# Side-chain swaps in a minibinder against a fungal START domain protein

The target was a START domain-containing protein from Agaricomycetes, possibly a single domain of it.

Target sequence: MATIDQLDLSPEHEPTAHGIEAFEKVEQEIKQAILASRRDWDKHEPKMWSLARDTSDQDLVAFTTKDDLVVIRSAVTSYGPIILGKIRIRAIQLDSAGNLAPGHSVEKDTHGKIKVATKHGKIDDDLYGFIFVRIHDPPGEGVENIKFHSIFTDEGKDAKGELNGLYRAIQPNSKPLEFFNE

Starting binder, 93 residues: SDEEAARILAELREAARRVRRVLRKAKKSDRLPPHFRQKLKNFLKDADRLFENLPQSGSSSGPSPADVAKAAALNRQRALRILREIARRYGIS

Predicted starting complex, target first:
């Protein structure tokens, strides 16, 4: 089984110019996948998008790669070169336990952009939810062959460490960006 | 060996064909939960990448042919396990 222990995954780092260009190439596909996934899962247990339950479609996919792709990692795998990306979802505010913060609301600036809290001149990412995305970066020129793969779903575990069938798409800032293929 | 690689590739192709059939049936009936559909779709994407990489493995900077073949076999085993569970729980095969 291809696992995290068998990958030479780069350290987390700020997006490179290539990483930004790659995620921009598939940004609309990612947004469509988020909305389709929410529609599909909201009708079933587990409620994978429960942390987005109060968020409109428009606000859920309001992010942009330039502003909201905060971290990437890369590796060459048996599946070829990949890039993992951590994308901030500004509309989703979490408390320190990773639950929806009480009384949160979405405020927008005069340009319609969702306002974010800052700390020391940077966005305070501990207050927000994220999605983790896997894309494929085939060798060659530019980003023409970049392919969206999937959005990470954190599968819940019971007290014995066994999978309990619960899934979460929205991750807290503290969750490390790791390889996934389940 | 080349014969072993061809066998692994053929087996992965057969698993992918079965997964596509199950996904088509599941679309018509809406009985298959989303996590199973997600796992099957992700398997198909991974299989496509392995089909593209298997003949070209062994480049100086890429995965070894053995690593690609091992990943293909493991992905097939996972897909078949999921397909058996789907058949057992929902009667879709």
């Amino acid at each position: 089984m291809a696992t995290i222990d068998q990958l030479d995954l780069s350290p987390e780092h700020e997006p490179t110019a290539h990483g930004i260009e790659a995620f921009e190439k598939v940004e609309q596909e990612i947004k469509q996948a988020i909305l389709a996934s929410r529609r599909d899962w909201d009708k079933h247990e587990p409620k994978m998008w429960s942390l987005a339950r109060d968020t409109s479609d428009q606000d859920l996919v309001a992010f942009t790669t330039k502003d909201d792709l905060v971290v990437i990692r890369s590796a060459v795998t048996s599946y070829g070169p990949i890039i993992l990306g951590k994308i901030r979802i500004r509309a989703i505010q979490l408390d320190s336990a990773g639950n929806l913060a009480p009384g949160h609301s979405v405020e927008k600036d005069t340009h319609g952009k969702i306002k974010v809290a800052t700390k020391h001149g940077k966005i305070d990412d501990d207050l927000y939810g994220f999605i983790f995305v896997r894309i494929h970066d085939p060798p060659g020129e530019g980003v023409e062959n970049i392919k969206f793969h999937s959005i990470f779903t954190d599968e819940g575990k019971d007290a014995k460490g066994e999978l309990n069938g619960l899934y979460r798409a929205i991750q807290p800032n503290s969750k490390p960006l790791e390889f996934f293929n389940e | 060996s080349d014969e072993e690689a061809a066998r692994i590739l053929a087996e992965l192709r057969e698993a992918a064909r079965r997964v596509r059939r199950v996904l088509r049936k599941a679309k018509k009936s809406d009985r298959l939960p989303p996590h199973f559909r997600q796992k099957l779709k992700n398997f198909l994407k991974d299989a496509d990448r392995l089909f593209e990489n298997l003949p070209q493995s062994g480049s100086s900077s890429g995965p070894s042919p053995a690593d690609v073949a091992k990943a293909a076999a493991l992905n097939r085993q996972r897909a078949l396990r999921i397909l058996r569970e789907i058949a057992r729980r929902y009667g879709i095969s």

The site on the target included a loop carrying S78 and Y79, strands carrying R134, H136, K147 and H149, and a helical patch at D40 and W41. All structures and outcomes here were computed, and none came from an assay. At each step, a script made swaps in the template, meaning the best design so far.

## Step 1: K to R at position 70, A to Q at position 71

On the binder's third helix, K70 grazed target Q6 and A71 grazed target S78. With these swaps, the binder was predicted to grip the target better, and it became the template.

R70 made no lasting contact, while Q71 lay against target S78 and Y79 and hydrogen-bonded to Y79. Glutamine's longer reach and polar tip plausibly explained the gain, although neither swap was tried alone.

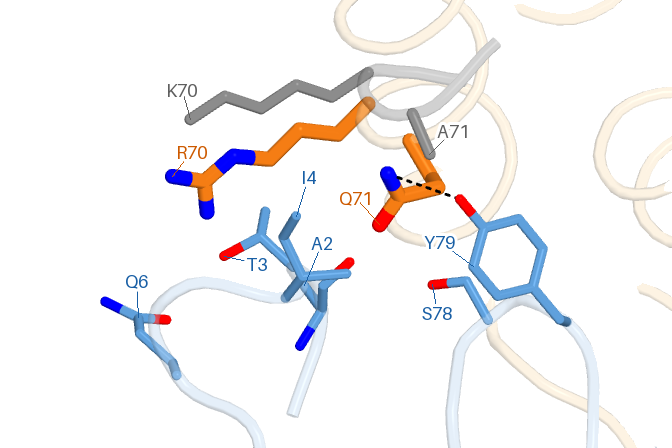
A to Q at position 71 and K to R at position 70 near target Q6, S78 and Y79, with old side chains gray, new ones orange and target residues blue. These views use one predicted model apiece and draw its polar contacts as dashes; the text counts only contacts that most of the models share.

## Step 2: Q to W at position 56, R to S at position 78

Binder Q56, on the second helix, skimmed target P139, and R78, on the third, hydrogen-bonded to the backbone of target N181. The short version for this pair: likely no change in binding, so the template stayed.

W56 found no steady partner, while binder S78 touched target A2 and bonded to its backbone. Binder R70 also gained a salt bridge to target D5, but these additions brought no evident benefit.

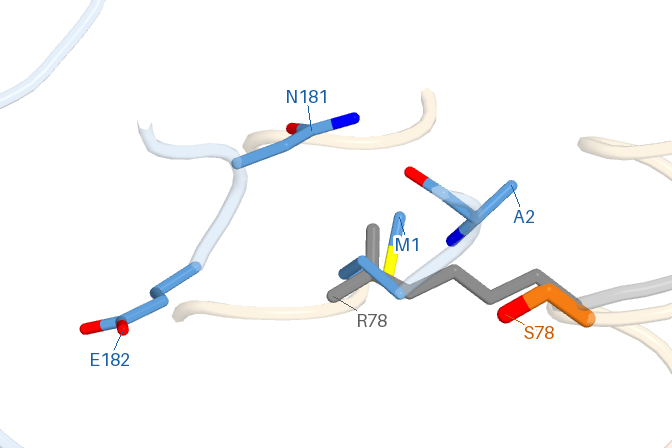
R to S at position 78, with target M1, A2, N181 and E182.

## Step 3: K to I at position 45, N to R at position 53, R to F at position 70

On the binder's second helix, K45 hydrogen-bonded to the target backbone at H149, and N53 did so at S78 and Y79. Binder R70 had no stable partner. Versus the template, this variant was predicted to bind far worse, and it was dropped.

The binder shifted, and its P34 and H35 lost contacts. R53 still bonded to target S78 and F70 met target T3, but I45 only brushed target H149. Isoleucine's side chain cannot hydrogen-bond, which may have contributed.

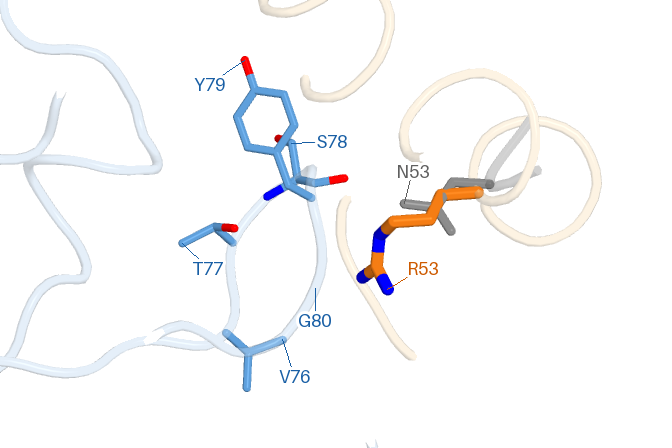
N to R at position 53 in superimposed binders, with target S78, Y79 and G80.

## Step 4: L to K at position 32, R to K at position 49, Q to M at position 71

Binder L32, in a loop, had no regular contact. R49, on the second helix, rested on target Y79 and H136, and Q71 bonded to target Y79. Predicted affinity showed a large decline from the template, which was retained.

The variant could not be placed reliably on the target. Methionine lacks glutamine's hydrogen-bonding amide, one possible cause among the three swaps.

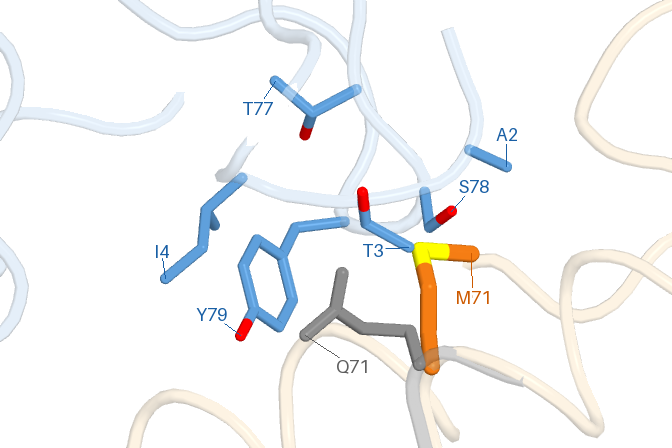
Q to M at position 71 in superimposed binders, with target T77, S78 and Y79.

## Step 5: K to E at position 27, R to F at position 49, N to Q at position 53

Binder K27, on the first helix, did not engage the target. R49 leaned on target Y79 and H136, and N53 bonded to the backbone of target S78 and Y79. Probably, these swaps left the binder binding more tightly, and all three entered the template.

F49 nestled against target Y79, H136, K147 and H149. Q53 touched target Y79 and bonded to its backbone, while E27 stayed unengaged. A neutral aromatic ring may have suited this patch of rings and a lysine better than a positive charge did, though no variant isolated it.

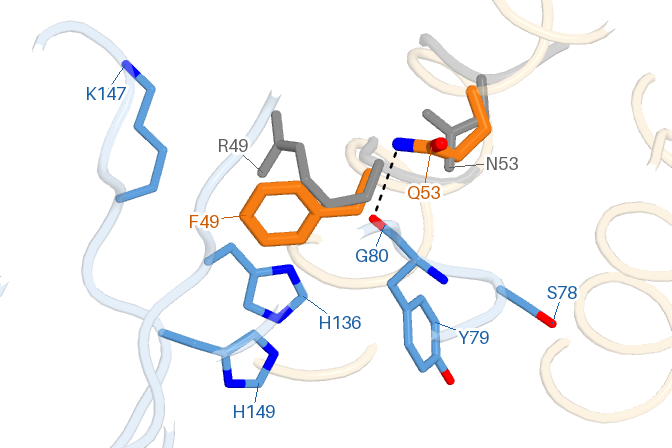
R to F at position 49 and N to Q at position 53, with target Y79, H136, K147 and H149.

## Step 6: S to A at position 57, L to A at position 74

Neither S57, on the binder's second helix, nor L74, on its third, held a steady contact. With both swaps, the binder was predicted to grip about the same, and the template stood.

The alanines also stayed clear of the target, suggesting that the interface needed neither original side chain.

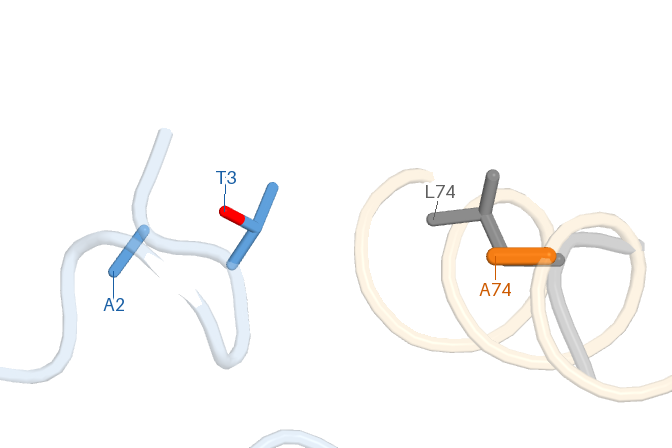
L to A at position 74, with target A2 and T3.

## Step 7: Q to R at position 56, A to H at position 87, S to N at position 93

Binder Q56 rested against target P139, while A87, on the third helix, and the terminal S93 had no partners. The short version for this trio: likely no change in binding, and none was kept.

R56 still met target P139, and the other two remained free, so the interface was apparently preserved.

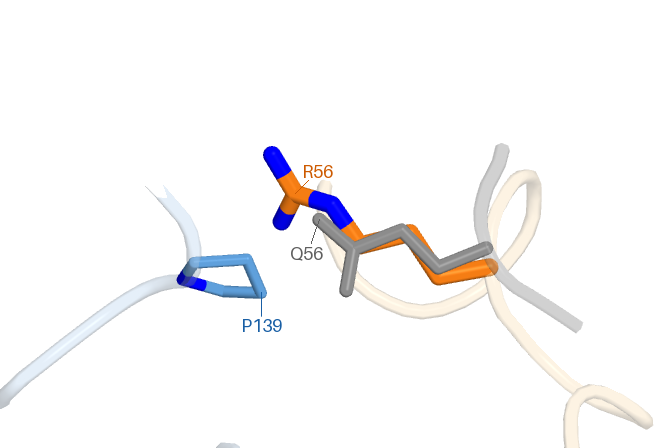
Q to R at position 56, with target P139.

## Step 8: D to T at position 46, L to G at position 74

D46, on the binder's second helix, formed a salt bridge with target R134, hydrogen-bonded to target H149 and N181, and touched target Y79. Binder L74 had no lasting contact. Versus the template, this pair was predicted to bind much worse and was discarded.

No dependable bound arrangement emerged. Uncharged threonine could not replace the salt bridge, a likely cause, but glycine may also have destabilized the third helix.

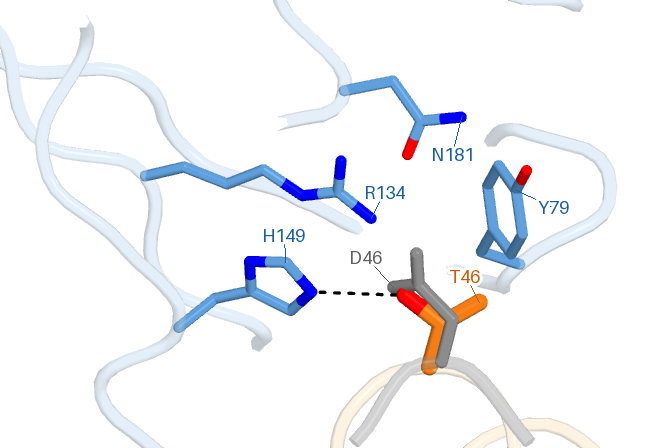
D to T at position 46, with target Y79, R134, H149 and N181.

## Step 9: S to T at position 29, S to A at position 57, N to D at position 75

Binder S29, on the first helix, and S57 lacked partners, while N75, on the third, hydrogen-bonded to target Y79. Computed affinity showed no real departure from the template, which stayed.

T29 and A57 remained unengaged. D75 lay against target Y79 and kept the bond, presumably because aspartate can also accept one from tyrosine.

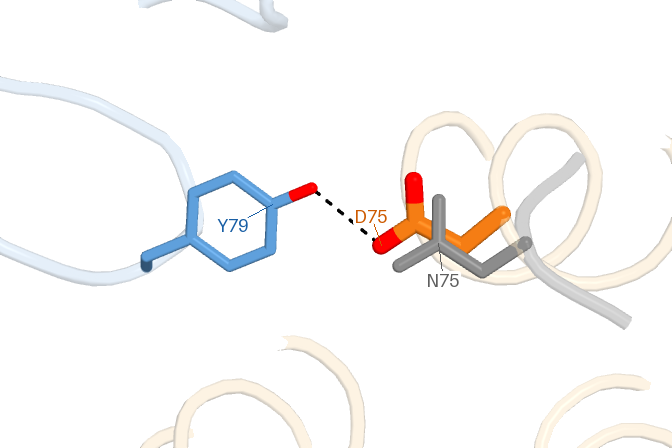
N to D at position 75, with target Y79.

## Step 10: P to M at position 65, R to K at position 89

Both residues sat on the binder's third helix without consistently touching the target. Probably, the swaps left it binding about as tightly, and they were not adopted.

Neither replacement engaged the target, which likely explained the indifference.

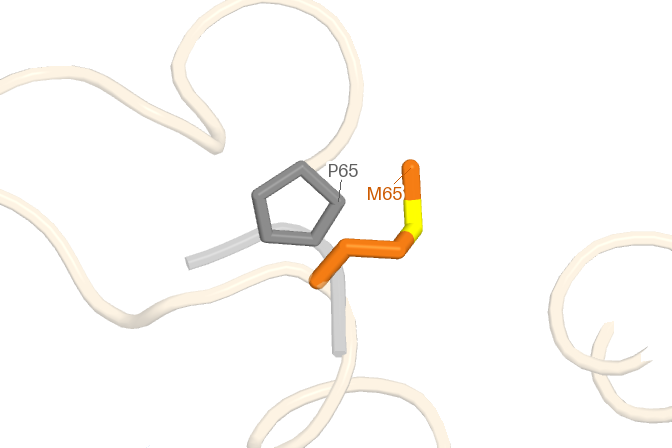
P to M at position 65, with no target residue near enough to draw.

## Step 11: D to G at position 30, Q to R at position 56, N to D at position 75

Binder D30 sat unpartnered in a loop, Q56 touched target P139, and N75 bonded to target Y79. With these swaps, the modelled grip was about the same, so the template remained.

G30 grazed target H44, while R56 and D75 kept their predecessors' partners, again suggesting some latitude at both positions.

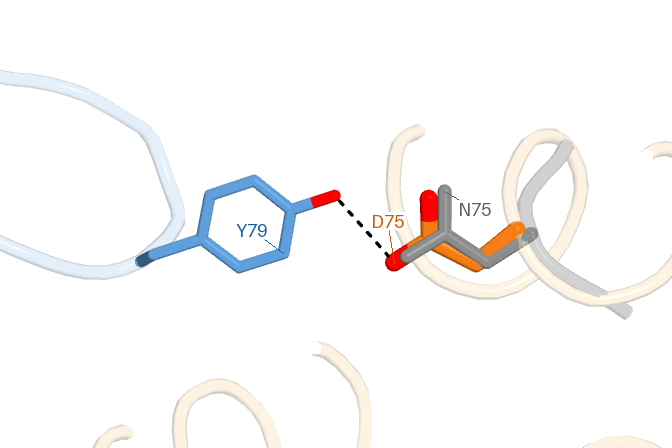
N to D at position 75, beside target Y79.

## Step 12: H to L at position 35, D to S at position 46, N to Y at position 75

H35, early in the binder's second helix, lay against target W41 and Y167. D46 paired with target R134, and N75 with target Y79. The short version for these swaps: likely far worse binding, and none was carried forward.

The variant had no reliable placement. As in step 8, losing the carboxylate at position 46 was a suspect, though leucine at 35 or a bulky tyrosine at 75 could also have hurt.

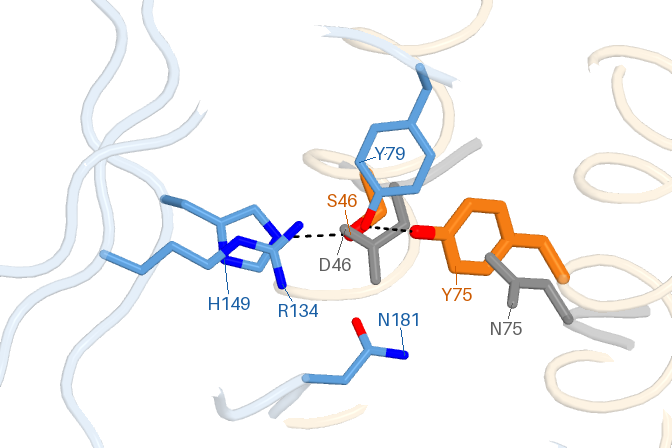
D to S at position 46 and N to Y at position 75, with target Y79, R134, H149 and N181.

## Step 13: K to L at position 39, Q to F at position 71

K39, on the binder's second helix, formed a salt bridge with target E155, and Q71 hydrogen-bonded to target Y79. Versus the template, this variant was expected to bind far worse and was set aside.

L39 touched target E182, and F71 pressed against target I4, T77, S78 and Y79. Both polar links were gone, and nonpolar contact apparently did not compensate.

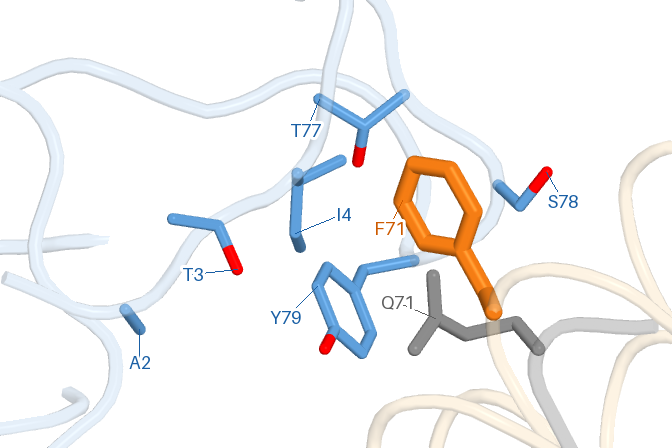
Q to F at position 71, with target I4, T77, S78 and Y79.

## Step 14: R to M at position 37, Q to F at position 71

R37, on the binder's second helix, formed a salt bridge with target D40, while Q71 bonded to target Y79. Predicted affinity fell steeply from that of the template, which was kept.

M37 lost touch with the target, and F71 met target L7, S78 and Y79 without a hydrogen bond. Phenylalanine was a suspect here and in step 13, but each variant also lost a salt bridge.

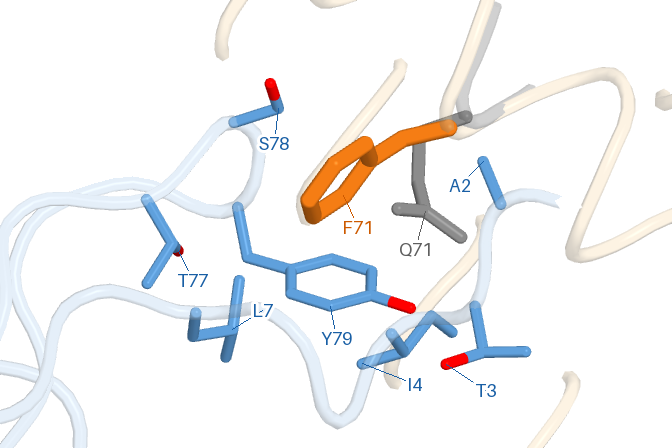
Q to F at position 71, with target L7, S78 and Y79.

## Step 15: R to H at position 37, L to W at position 74

Binder R37 paired with target D40, and L74 had no steady partner. Probably, these swaps left the binder binding less tightly, and the template stood.

W74 reached target T3, but H37 held no contact, and binder Q53 lost its bond to target Y79. Histidine, shorter and mostly neutral, was plausibly a poor substitute for arginine opposite an aspartate.

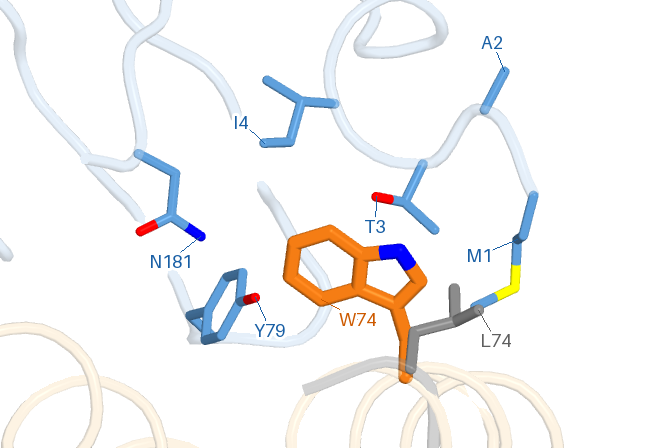
L to W at position 74, with target A2, T3, I4 and Y79.

## The resulting design and what the target wanted

The best design came from step 5 and carried E27, F49, Q53, R70 and Q71. It was predicted to bind far better than the start, with a confidently modelled interface.

Final sequence: SDEEAARILAELREAARRVRRVLRKAEKSDRLPPHFRQKLKNFLKDADFLFEQLPQSGSSSGPSPADVARQAALNRQRALRILREIARRYGIS

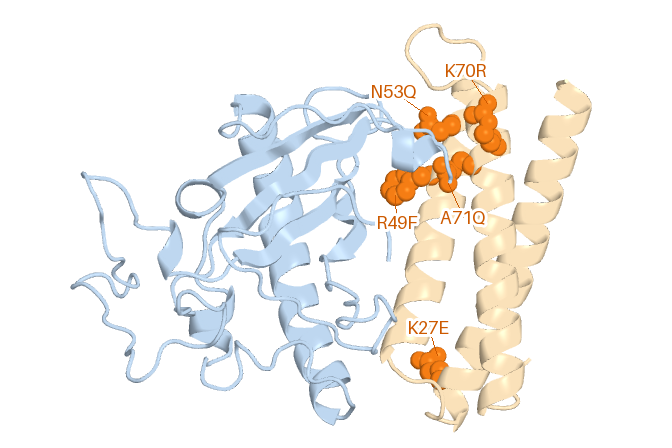
The whole final complex, with the target pale blue, the binder pale orange and side chains that differ from the start as orange spheres.

The predictions favored a binder that surrounded target Y79 from its second and third helices: an aromatic ring at position 49, leucine at 50, and hydrogen-bonding side chains at 53, 71 and 75, the last either asparagine or aspartate. They also favored matched charges, with binder D46 opposite target R134, R37 opposite target D40, and K39 opposite target E155. Binder K45 bonded to target H149, while binder P34 and H35 covered target W41.

Because swaps always came in groups, these individual roles remained inferences. Changes at binder positions 56, 57, 65, 78 and 89 made little predicted difference. The designs to avoid were those that gave up the matched charges or put hydrophobic side chains at 45 or 71, even when they gained nonpolar contact in return.